A tyrosine on a helix of the target, a HEAT repeat domain-containing protein from Pseudomonadota, offers its aromatic ring as a resting place for a 66-residue minibinder. All structures and outcomes described here are computed, and remain plausible predictions untested by measurement.

The target sequence is: MINSAEEFMRLRSSQIKLEYDRSALEEVPIEVWYELVNDHPDYRQWVIHNKIVPLEILEYLYKIYSSLKLHIARKRKLSVELFERLSDDPDRYVRSIIAINRKTPLPLLERLMRDKVKDVAKSARRSHAERTKPAAPANNA

The starting binder is: MKSAEELISRLQIIYDELARNGGSEEELEELFEEYREIFKKQGYDIKNLDEVIEMLWEDYESDDFF

The binder's helix 1 runs from that tyrosine, Y93, across target I97 and I100 toward R126. Its helix 3 covers target W46 and H49 and pairs acidic side chains with target R12 and R74. Each round modifies the best design so far, called the reference, and is judged against it.

Round 1 makes D16->A and E51->N, and the predicted effect on affinity is beneficial. Binder A16 gives up the aspartate's salt bridge to target R74 but stays against I100. Binder N51 hydrogen bonds through its backbone to target Q45, where the glutamate rested on Q45 and W46. Neither substitution can be credited alone, and both enter the reference.

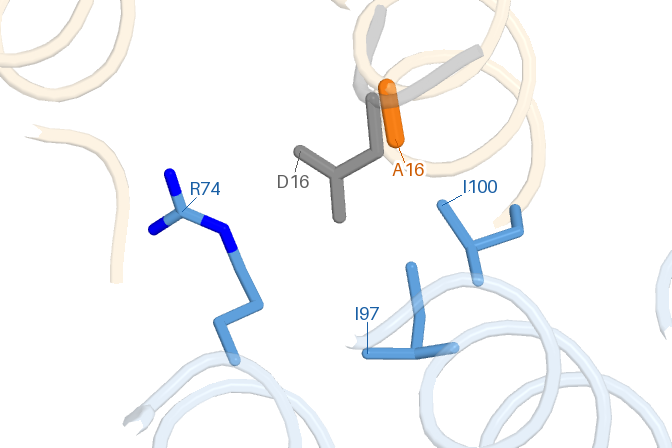
D16->A is shown with the old side chain gray, the new one orange, and target R74, I97 and I100 blue. Throughout, dashed lines are the polar contacts of just the one model drawn; the text counts only contacts that most of the models share.

Bearing A16->V and R20->V in round 2, the binder is expected to bind less strongly. Both valines touch target I100, but position 20 trades its hydrogen bond to target S127 for a backbone bond to R102. That exchange, or valine's poor helix propensity, may be responsible. The reference stands.

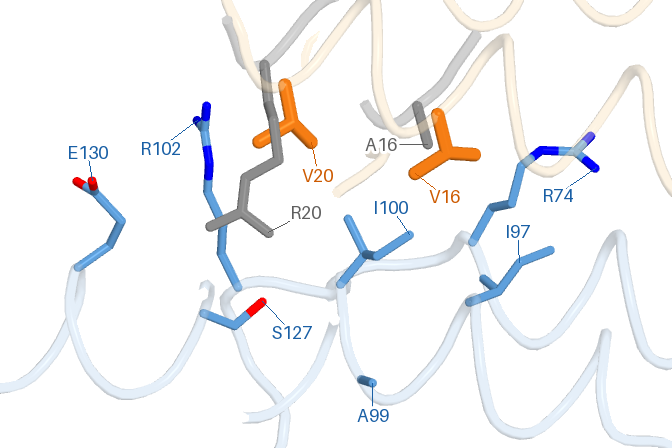
A16->V and R20->V appear with target R74, I100, R102 and S127.

After R10->L and I13->P in round 3, the modelled affinity is far lower, and the pair is dropped. In the reference both positions lie on target Y93, with binder I13 also reaching target S96 and I97. The variant cannot be placed reliably, plausibly because proline, lacking an amide hydrogen, disrupts helix 1.

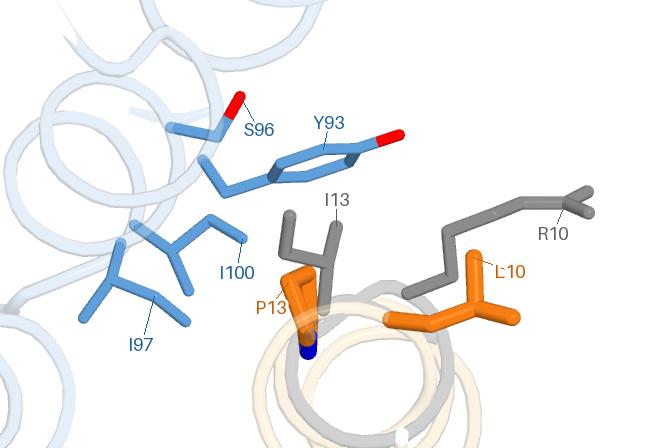
R10->L and I13->P are laid onto the earlier pose beside target Y93, S96, I97 and I100.

In round 4, V52->S with F65->Y is predicted to weaken binding. Serine loses the valine's marginal contact with target Q45 and H71, while binder Y65 retains a backbone hydrogen bond to target R76. These small differences do not explain the decline, and neither substitution is kept.

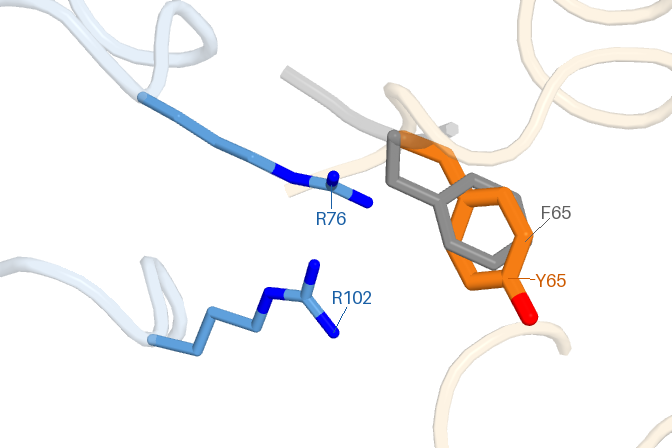
F65->Y is drawn with target R76 and R102.

Round 5 changes the binder by E58->I, and a large impairment of computed binding follows. The glutamate forms a salt bridge with target R12, lies against Y20 and hydrogen bonds to H49. Isoleucine offers only nonpolar contact with target W46 and H49, apparently a poor replacement for those polar bonds. Binder E58 stays.

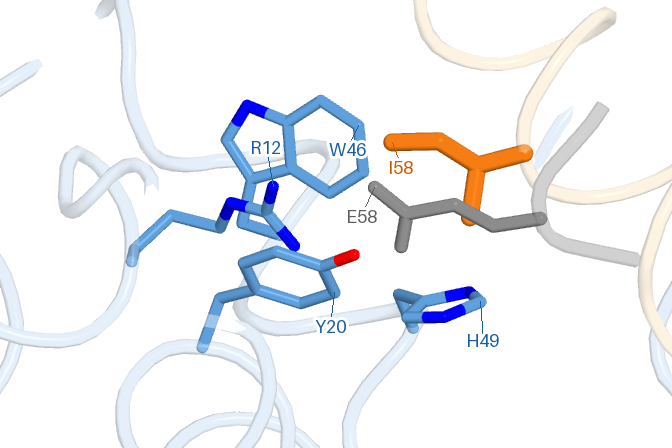
E58->I appears among target R12, Y20, W46 and H49.

If A16->M and L56->E are made, as in round 6, binding is expected to be poorer. Methionine leaves the alanine's place on target I100 and only grazes R74, while position 56 loses its faint contact with that arginine. The binder shifts, and its E6, S9 and R10 lose contacts with target Y93. The longer side chain at 16 may fit badly, though its effect is not isolated. The reference is retained.

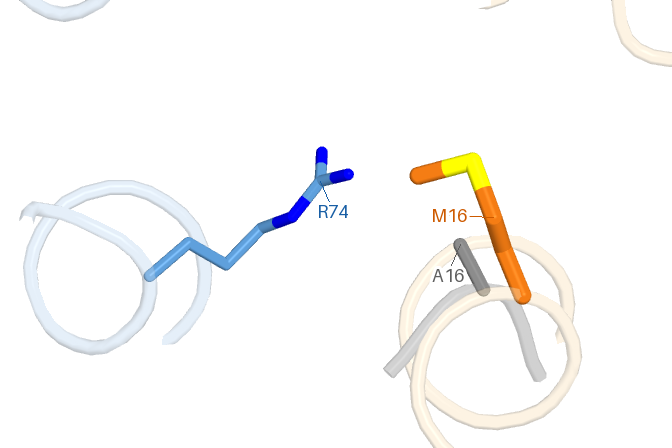
A16->M is shown near target R74, with the old binder laid onto the new pose.

Round 7 introduces M55->Q and L56->F, whose predicted effect on affinity is strongly detrimental. Binder M55 nestles among target Q45, W46, H49 and H71. Glutamine hydrogen bonds to that H71 and the Q45 backbone, and binder F56 settles against target R74, yet burying a polar amide among these rings may cost more than the bonds repay. Both are discarded.

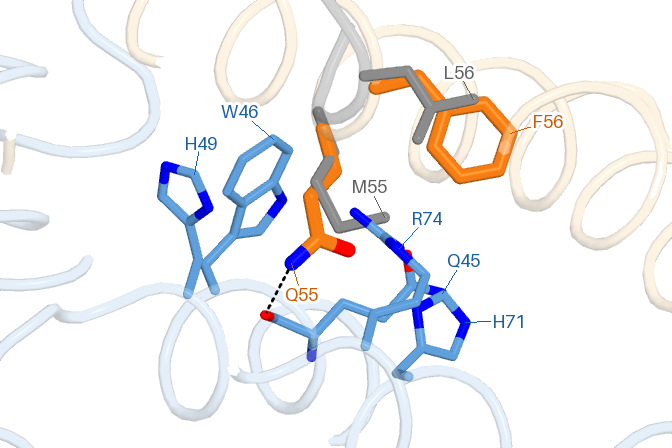
M55->Q and L56->F are drawn with target Q45, W46, H49, H71 and R74.

Carrying D59->R in round 8, the binder is predicted to bind much less strongly. The aspartate hydrogen bonds to target H49 and pairs with R74, whereas the variant finds no dependable binding position. A long, positive side chain is probably repelled by this basic patch, and binder D59 remains.

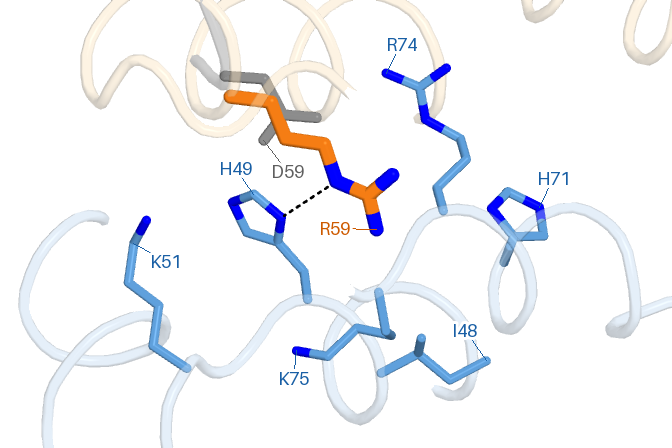
D59->R appears beside target H49, K51, H71 and R74.

After E17->S in round 9, the computed affinity is lower. Binder E17 lies across target I100, hydrogen bonds to S123 and forms a salt bridge with R126. Serine merely brushes the isoleucine and seems too short to reach the polar partners, so the glutamate is kept.

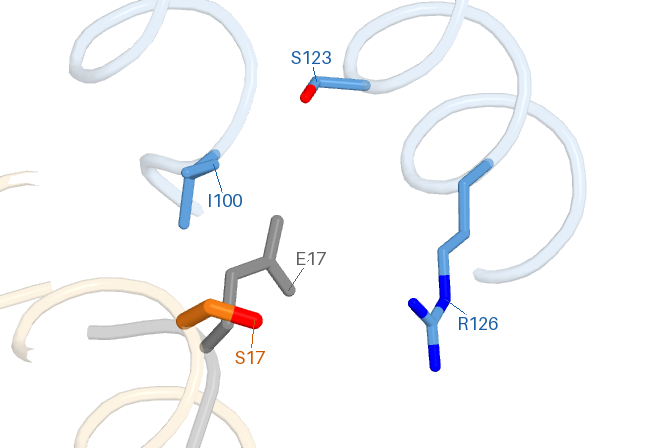
E17->S is shown with target I100, S123 and R126.

In round 10, E6->N with F66->D is predicted to leave binding about unchanged. Asparagine loses the glutamate's bonds to target R92 and Y93, and binder residue 66 moves from target R74 and R76 to K51. A new salt bridge from binder K47 to target D42 may offset the losses. The reference stands.

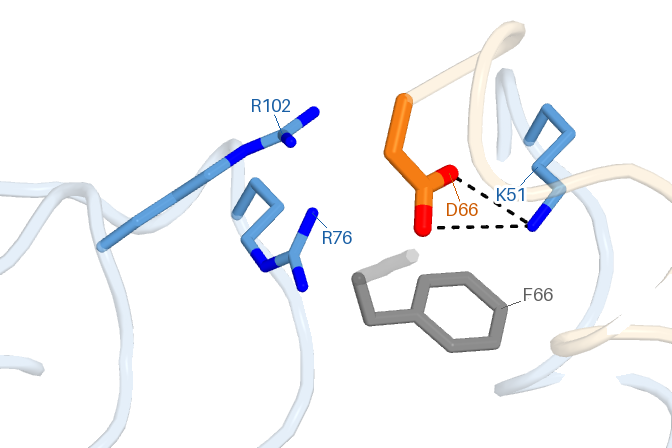
F66->D appears with target K51, R76 and R102, the old binder laid onto the new pose.

Round 11 changes the binder by R10->M and F66->D, and an enhancement of predicted binding follows. Methionine rests on target Y93 as arginine did, while the terminal aspartate leaves target R74 and R76 and scarcely reaches R102. The contacts do not account for the gain, and neither substitution is tested alone. Both join the reference.

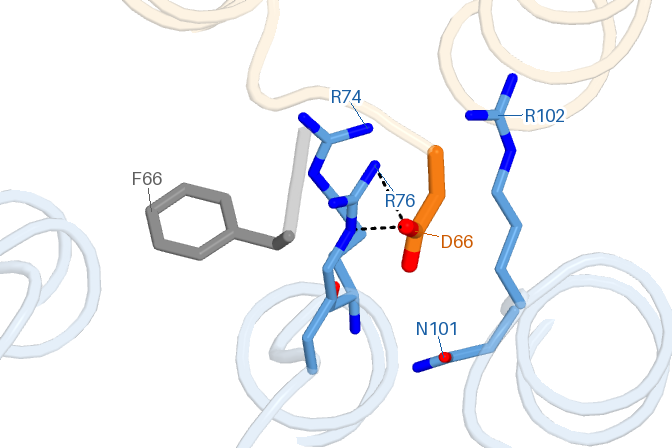
F66->D appears with target R74, R76 and R102, the old binder laid onto the new pose.

If R20->A and L56->F are made, as in round 12, modelled binding is poorer. Alanine gives up the arginine's contacts with target I100 and S127 for a backbone bond to R102, and phenylalanine again leans on target R74. As in round 2, shortening residue 20 may be the cost, although binder F56 could contribute. Neither is adopted.

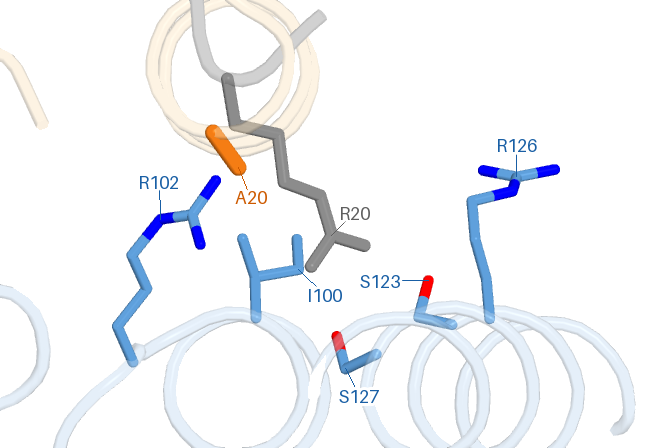
R20->A is drawn with target I100, R102, R126 and S127.

Round 13 combines Y15->R and L56->Y, and the expected effect on affinity is severely detrimental. Both original residues only skim target R74, and the variant has no trustworthy placement. Added positive charge or bulk near that arginine is a possible cause. The reference is unaltered.

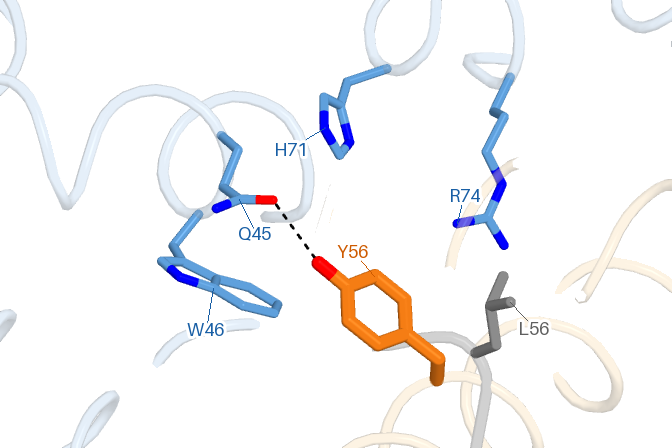
L56->Y appears near target Q45, W46, H71 and R74.

Bearing I13->V in round 14, the binder is predicted to bind more strongly. Valine keeps the isoleucine's partners, target Y93, S96 and I97, so the contacts alone give no reason. A side chain shorter by one carbon may simply seat helix 1 more comfortably. This variant becomes the reference.

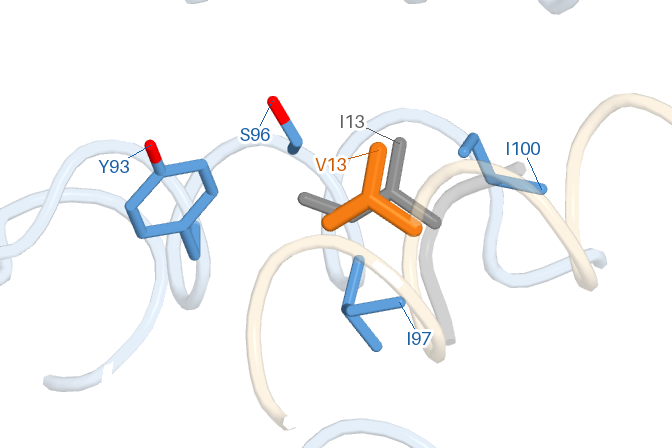
I13->V is shown against target Y93, S96, I97 and I100.

After Q12->E and E58->P in round 15, the modelled affinity is much lower. Binder E12 stays on target L70 and adds a hydrogen bond to H71, but proline loses the glutamate's hold on target R12, Y20 and H49. This echoes round 5, and proline may also distort helix 3, where binder K47 and N51 lose their bonds to the target. The pair is rejected.

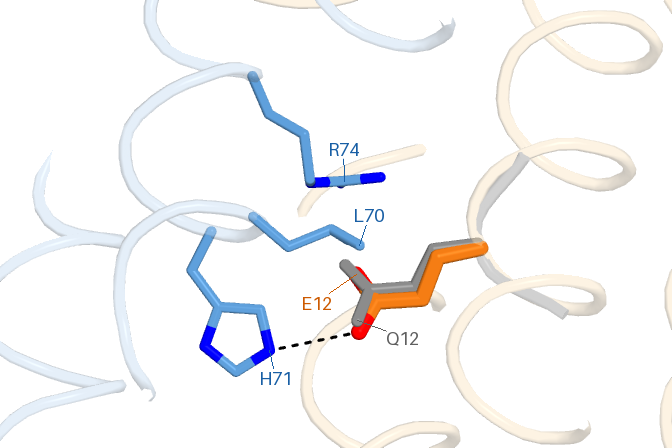
Q12->E is drawn with target L70, H71 and R74.

In round 16, M10->E is predicted to leave binding much as it is. Glutamate lies on target Y93 just as methionine does, suggesting that the aliphatic stem matters more than the tip. The reference keeps M10.

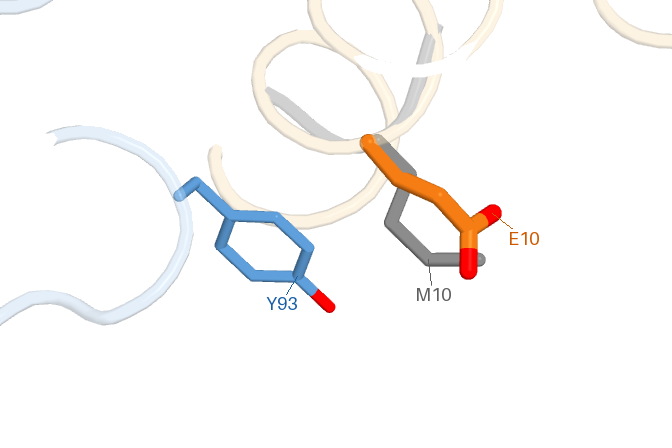
M10->E appears beside target Y93.

Round 17 changes the binder by S9->A, with essentially no net effect on computed binding. Either small residue sits against target Y93, so the hydroxyl seems dispensable. The reference keeps S9.

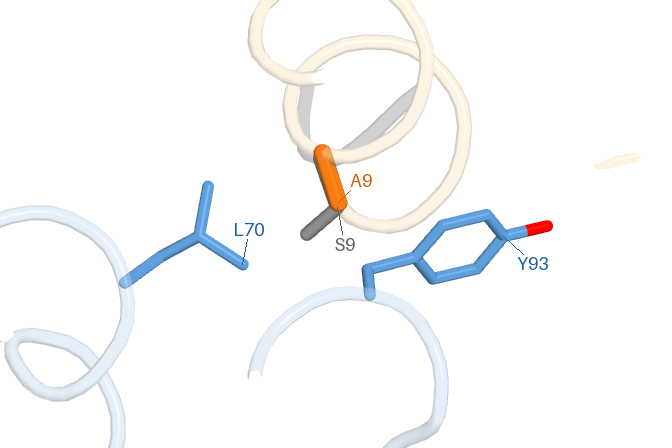
S9->A is shown with target L70 and Y93.

If E17->I is made, as in round 18, binding is expected to be poorer. Isoleucine preserves contact with target I100 but loses the bonds to S123 and R126. Taken with round 9, this suggests that the carboxylate is what counts, and binder E17 is retained.

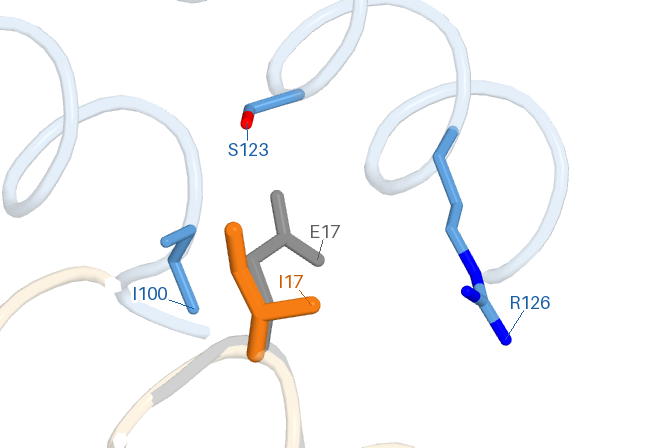
E17->I is drawn with target I100, S123 and R126.

The best design is that of round 14, carrying R10->M, I13->V, D16->A, E51->N and F66->D. It is predicted to bind far better than the starting binder, through a confidently modelled interface.

Its sequence is: MKSAEELISMLQVIYAELARNGGSEEELEELFEEYREIFKKQGYDIKNLDNVIEMLWEDYESDDFD

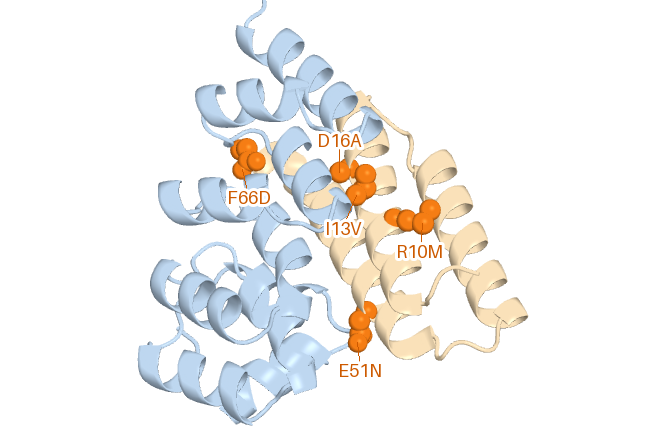
The final complex shows the target in pale blue and the binder in pale orange, with side chains that differ from the start as orange spheres.

Against this target, the predictions favor nonpolar contacts flanked by well-placed carboxylates. On helix 1, they prefer valine to isoleucine at 13, against target Y93, S96 and I97, and glutamate at 17 for target S123 and R126. Paired substitutions suggest, less firmly, alanine at 16 and arginine at 20, while positions 9 and 10 tolerate alanine and glutamate respectively. On helix 3, they favor glutamate at 58 for target R12 and H49, aspartate at 59 for target H49, K51 and R74, and probably methionine at 55 among target W46, H49 and H71. They disfavor removing the acids at 17 and 58 or reversing the charge at 59, and every variant that puts proline in either helix or replaces binder L56 is predicted to bind more weakly.